# Fitting a minibinder to a capsid maturation protease

The target is a capsid maturation protease, or possibly one domain of it. Its site is mostly helical, with nonpolar side chains lying among charged ones, and the binder is a 66-residue miniprotein that meets it with four strands and an N-terminal loop.

Target sequence: MDGIIISSKREAQRKTKMAKRITKELKVLNKENVITILTMFGYNEESAIAKVEAGYDVAVRSMPEATSKGIADFLATCY

Starting binder: DDSDYEFEPVGEVRLPDGDIWDIGIAIFVRSDNPRAAVIIFKNGKIKVLERNVSVDEAKSIAKRLA

All structures and binding effects here are computed predictions, not measurements. Each variant is built on the running best and compared with it, beginning with the starting binder.

## Strands 1 and 4

Problem: Binder Arg51, on strand 4, rests against target Gly42 and Asn44 and hydrogen-bonds to the backbone of target Tyr43. What does Arg51 to Gln do?

Solution: Predicted affinity falls, and the binder cannot be placed reliably. Glutamine may be too short to hold this target loop as arginine does.

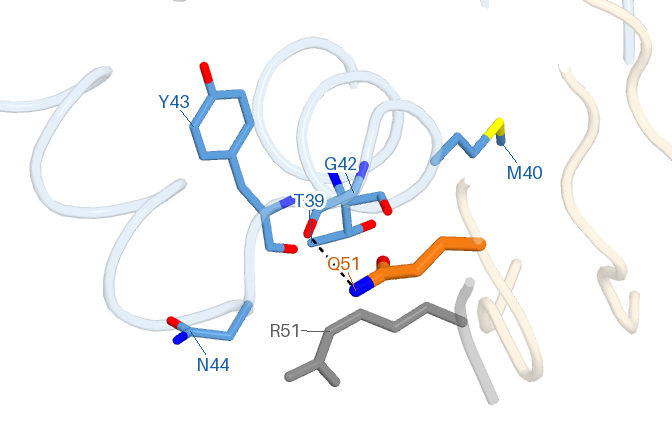
Arg51 to Gln near target Gly42, Tyr43 and Asn44, with the old side chain gray, the new one orange and target residues blue. Throughout, dashed lines are the polar contacts of just the one model drawn; the text goes by what most predictions agree on, which may be fewer bonds.

Problem: Binder Pro9, on strand 1, touches target Lys15 and Met18. What if Pro9 to Arg joins Arg51 to Phe at the target loop?

Solution: This is a poorer predicted binder, with an uncertain pose. Phenylalanine cannot make the side-chain hydrogen bond, and Arg9 would bring positive charge near target Lys15. Either could be responsible.

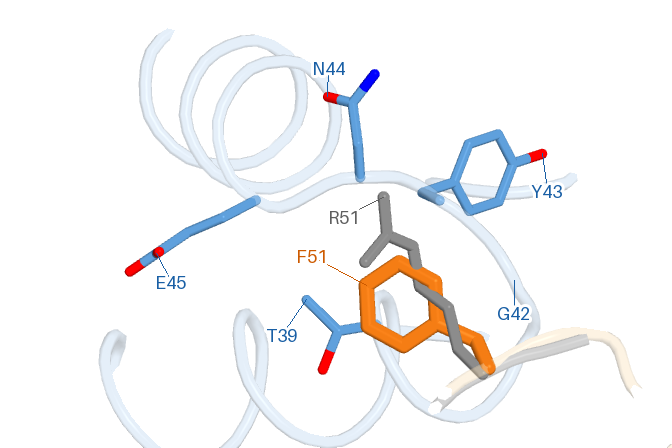
Arg51 to Phe, laid onto the earlier pose, beside target Gly42, Tyr43 and Asn44.

Problem: Binder Glu8 has no lasting target contact, while Val48, on strand 4, lies against target Met40. How do Glu8 to Gln and Val48 to Glu fare?

Solution: The modelled interface deteriorates, and no dependable pose emerges. Burying a carboxylate against methionine is a plausible cost, though the substitutions are not tested apart.

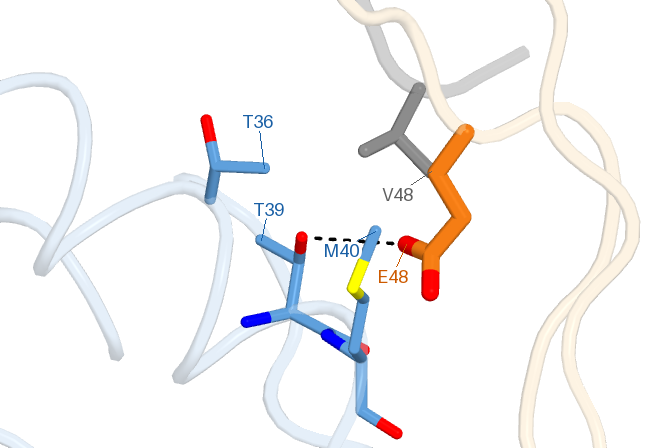
Val48 to Glu with target Thr36, Thr39 and Met40.

## The N-terminal loop and the sheet face

Problem: Binder Asp2 forms a salt bridge with target Lys27, and Ala26, on binder strand 2, grazes target Met40. What follows from Asp2 to Trp with Ala26 to Glu?

Solution: Predicted affinity is about unchanged, so the starting binder stays. The pose shifts: Trp2 spreads over target Thr23, Leu26, Lys27, Ile37 and Lys69, and Glu26 meets target Leu26 and Met40. New packing may offset the lost salt bridge.

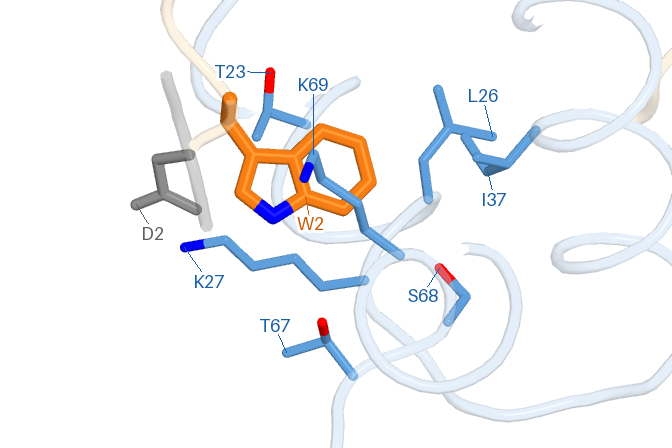
Asp2 to Trp among target Thr23, Leu26, Lys27, Ile37 and Lys69.

Problem: Binder Ala37, on strand 3, touches target Met40, while Pro9 sits by target Lys15 and Met18. What about Pro9 to Glu with Ala37 to Asp?

Solution: Predicted affinity falls, leaving the binder's placement in doubt. Aspartate probably suits the nonpolar methionine poorly, but Glu9 may contribute.

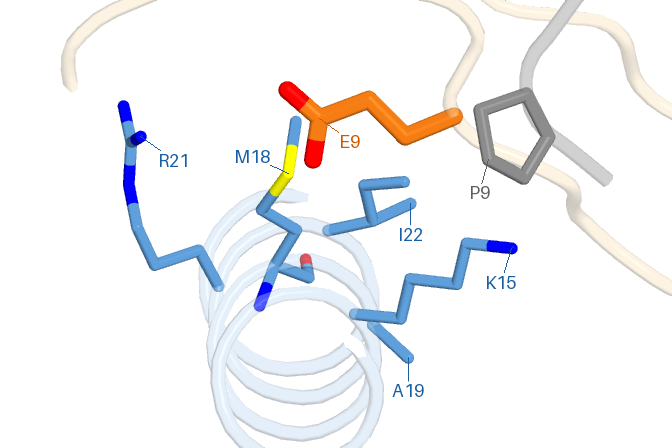
Pro9 to Glu near target Lys15, Met18 and Ala19.

Problem: Binder Asp4 leans on target Lys69, close to the like charge of target Asp73. What happens when Asp4 to Glu accompanies Arg51 to Gln at the target loop?

Solution: The variant is a poorer predicted binder without a trustworthy pose. Gln51 alone behaves similarly, so we learn little about Glu4, which keeps the negative charge.

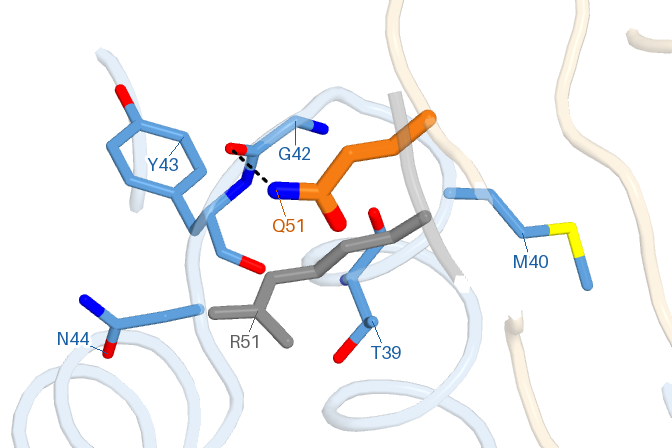
Arg51 to Gln beside target Gly42, Tyr43 and Asn44.

Problem: Binder Asp1 makes no consistent contact, and Pro9 meets target Lys15 and Met18. Where do Asp1 to Ser and Pro9 to Val lead?

Solution: Predicted affinity rises sharply, and this becomes the running best. Ser1 only brushes target Thr67, while Val9 keeps proline's partners and adds target Ala19. Nearby, binder Phe7 exchanges target Met18 for Thr23 and Leu26. Valine favors strands and restores a backbone NH, which may seat strand 1 better, although this pair alone cannot assign credit.

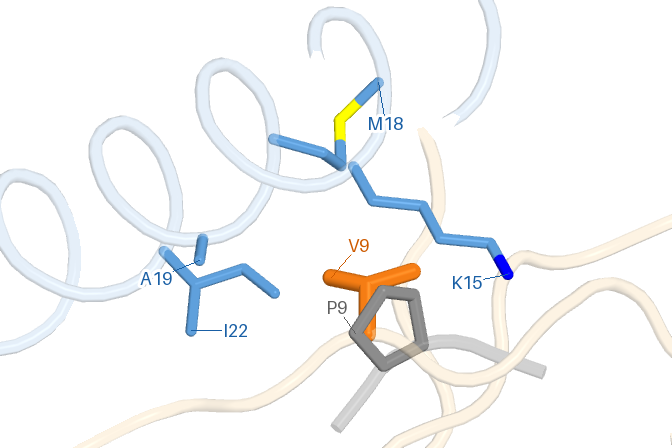
Pro9 to Val with target Lys15, Met18, Ala19 and Ile22.

## Strands 1 to 3 and the target helices

Problem: Binder Phe41, on strand 3, covers target Met18, Arg21 and Ile22, and binder Asp2 pairs with target Lys27. What do Asp2 to Asn and Phe41 to Leu bring?

Solution: The modelled interface deteriorates badly, and the pose becomes unreliable. Losing the charge pair, the broad ring or both could explain it.

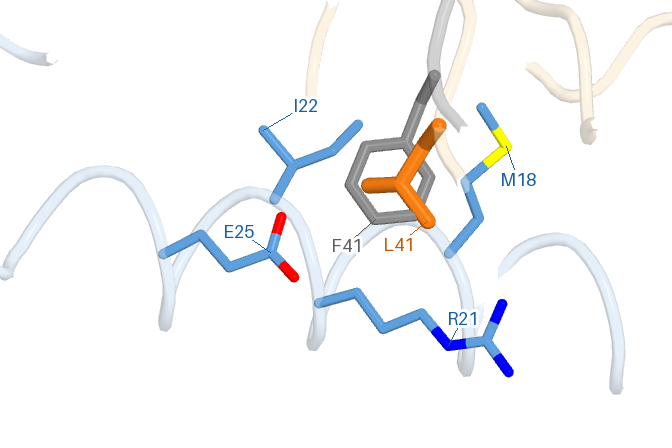
Phe41 to Leu near target Met18, Arg21, Ile22 and Glu25.

Problem: Binder Ala36, on strand 3, scarcely reaches target Met40. How does Ala36 to Asn compare?

Solution: Predicted affinity falls. Asn36 finds no stable partner, binder Ala26 loses target Met40, and binder Tyr5 moves from target Ile37 and Lys69 to Met40 and Phe41. The cost seems indirect.

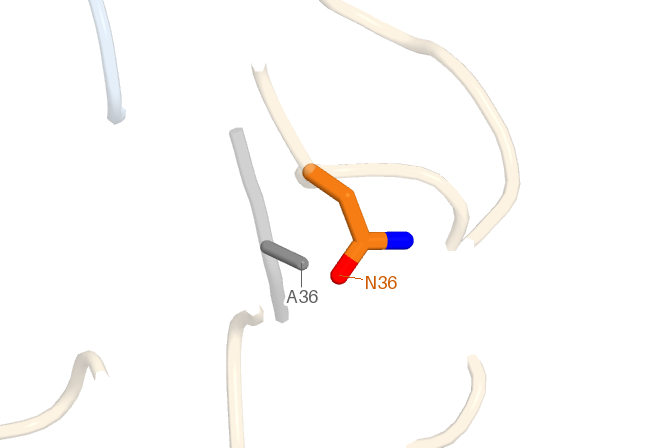
Ala36 to Asn, with no target residue close enough to draw.

Problem: Binder Ala26 now sits against target Met40. What is the effect of Ala26 to Ile?

Solution: The result is a far poorer predicted binder. Ile26 still touches Met40, but binder Phe7 loses target Thr23 and Leu26 as binder Tyr5 moves onto them. Branched bulk may disturb this seating; the earlier glutamate is tolerated in a different setting, with Trp2 and a shifted pose.

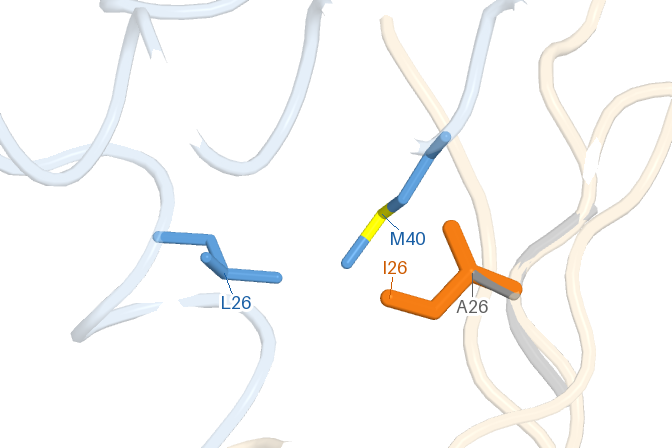
Ala26 to Ile beside target Leu26 and Met40.

Problem: Binder Val9 contacts target Lys15, Met18 and Ala19. What does Val9 to Pro do while Ser1 stays?

Solution: Predicted affinity falls steeply. Position 9 loses target Ala19, and binder Phe7 leaves target Thr23 and Leu26. This reversal isolates valine's importance to the earlier gain, probably through the way it positions strand 1.

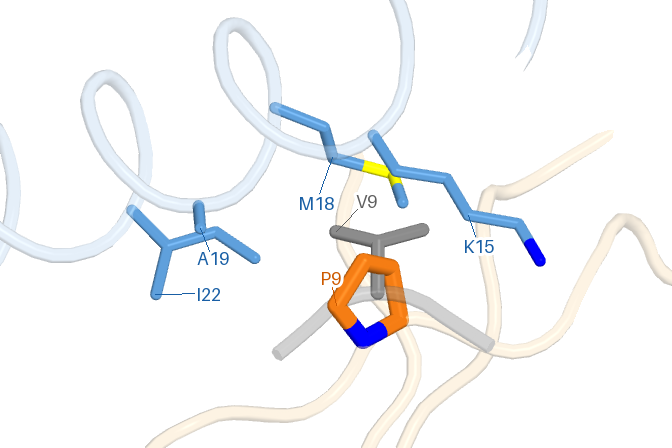
Val9 to Pro with target Lys15, Met18, Ala19 and Ile22.

Problem: Binder Asp22, on strand 2, forms a salt bridge with target Arg14, and binder Phe41 lies over target Met18, Arg21 and Ile22. How do Asp22 to Gln and Phe41 to Tyr fare?

Solution: The modelled interface improves, and both substitutions carry forward. Gln22 rests on target Met18, while Tyr41 contacts target Met18, Ile22 and Glu25 and hydrogen-bonds to that glutamate. Keeping the ring while adding a hydroxyl plausibly suits this partly polar patch, but Gln22 may share the credit.

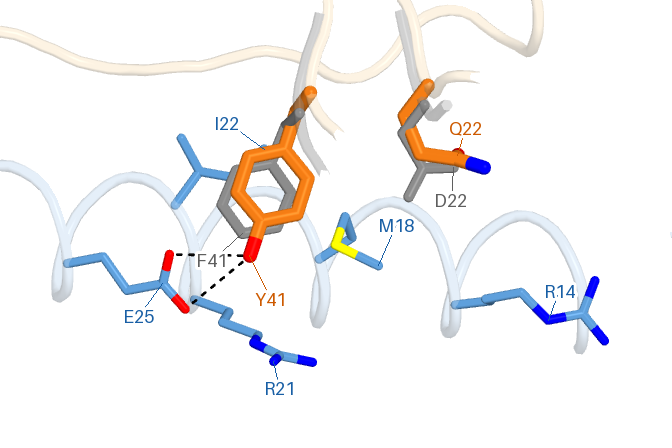
Phe41 to Tyr and Asp22 to Gln near target Arg14, Met18, Ile22 and Glu25.

## Around target Met40 and Lys69

Problem: Tyr5, in the binder's loop, touches target Leu26, Lys27, Ile37 and Lys69, hydrogen-bonding to the backbone of Leu26 and Lys27. What comes of Tyr5 to Met?

Solution: This better predicted binder becomes the running best. Met5 retains only target Ile37 and Lys69, so the contacts do not explain the gain. Perhaps a flexible nonpolar chain fits with less strain.

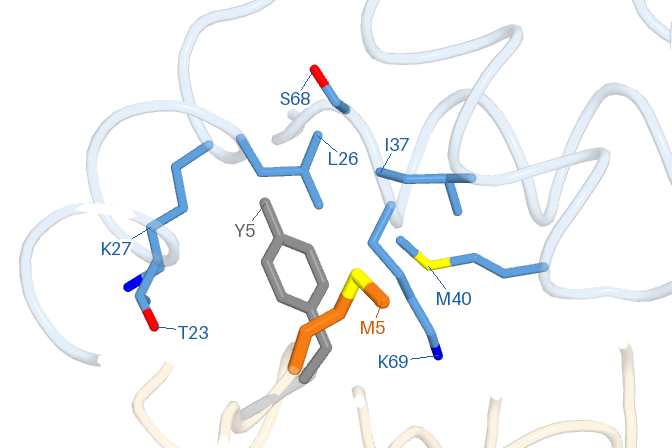
Tyr5 to Met among target Leu26, Lys27, Ile37 and Lys69.

Problem: On strand 2, binder Val29 hydrogen-bonds through its backbone to target Lys69. On strand 4, binder Asn52 hydrogen-bonds to the backbone of target Met40 and Phe41 and lies against the latter. What about Val29 to Gly with Asn52 to Trp?

Solution: Predicted affinity falls. Gly29 loses its contact, and Trp52 keeps the Met40 bond and the packing but lacks the bond to target Phe41. A looser strand or the missing amide could be the cause.

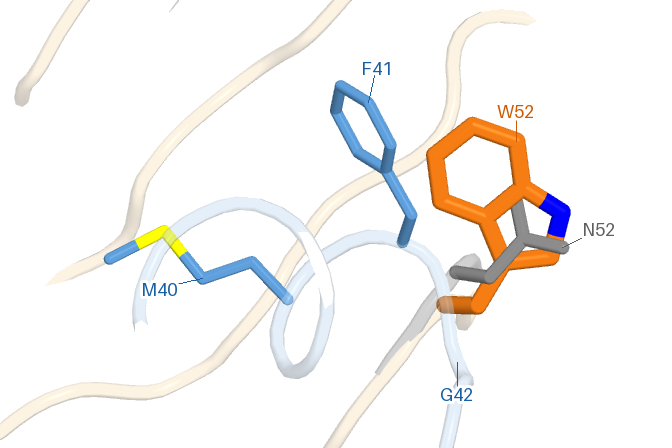
Asn52 to Trp beside target Met40, Phe41 and Gly42.

Problem: Binder Ala26 touches target Met40, and Tyr41 engages target Met18, Ile22 and Glu25. What follows from Ala26 to Asp with Tyr41 to Leu?

Solution: The modelled interface deteriorates greatly. The pose shifts, and binder Val10 and Val29 lose their backbone bonds to the target. Asp26 sits against target Met40, while Leu41 meets target Met18, Arg21 and Ile22 but cannot bond to Glu25. Both the misplaced charge and the lost tyrosine may matter.

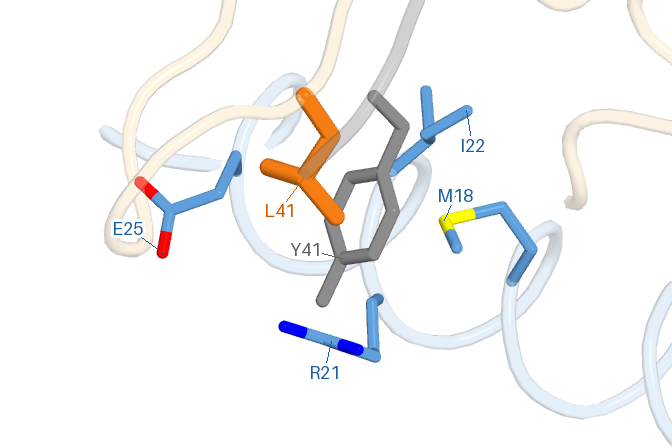
Tyr41 to Leu, with the old binder laid onto the new pose, near target Met18, Arg21, Ile22 and Glu25.

Problem: Binder Arg30, on strand 2, leans on target Phe41 and pairs with target Asp73, while binder Asn52 holds the target backbone at Met40 and Phe41. Where do Arg30 to Ala and Asn52 to His lead?

Solution: They give a much poorer predicted binder. His52 preserves asparagine's interactions, whereas Ala30 has no lasting contact and binder Val29 loses its bond to target Lys69. Removing arginine is the likelier cause, though it is not isolated.

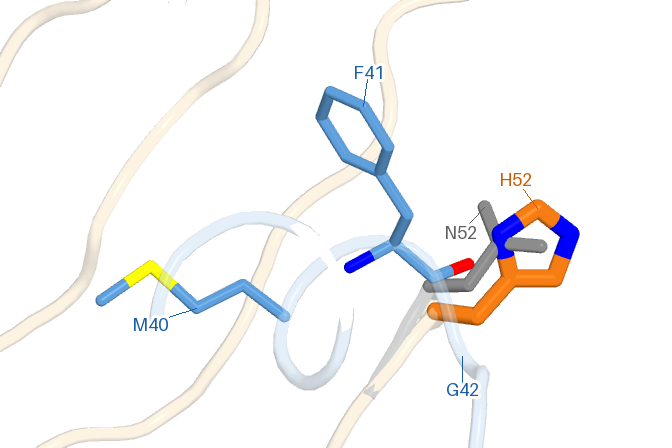
Asn52 to His with target Met40, Phe41 and Gly42.

## The whole interface

The best design overall carries Asp1 to Ser, Tyr5 to Met, Pro9 to Val, Asp22 to Gln and Phe41 to Tyr. It is a far better predicted binder than the start, with a confidently modelled interface.

Final binder: SDSDMEFEVVGEVRLPDGDIWQIGIAIFVRSDNPRAAVIIYKNGKIKVLERNVSVDEAKSIAKRLA

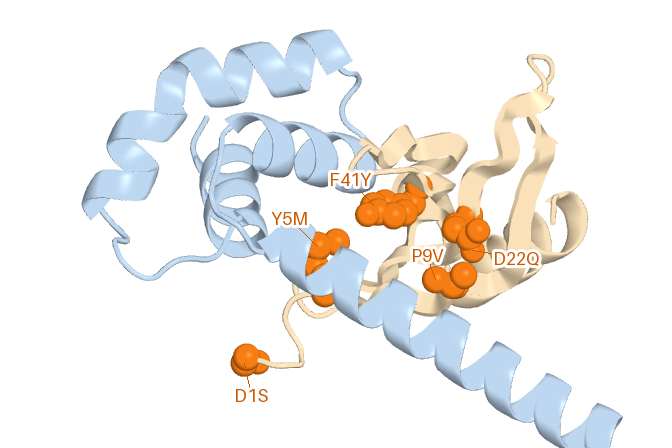
The final complex, with the target pale blue, the binder pale orange and side chains that differ from the start as orange spheres.

The predictions favor nonpolar side chains along the target helix from Lys15 to Leu26, supplied by binder Phe7 and, with the clearest evidence, Val9. They also favor flexible Met5 against target Ile37 and Lys69, and the pairing of Gln22 with Tyr41, whose hydroxyl reaches target Glu25.

Around target Met40, the favored surface keeps binder Ala26 and Ala37 small and Phe28 and Val48 nonpolar. Polar anchors border it: binder Arg30 pairs with target Asp73, while binder Arg51 and Asn52 hydrogen-bond to the target backbone.

In the binder, the predictions disfavor proline at 9, isoleucine at 26, asparagine at 36 and glutamine at 51. Paired substitutions argue more tentatively against leucine at 41, removing Arg30, and placing acids against target Met40.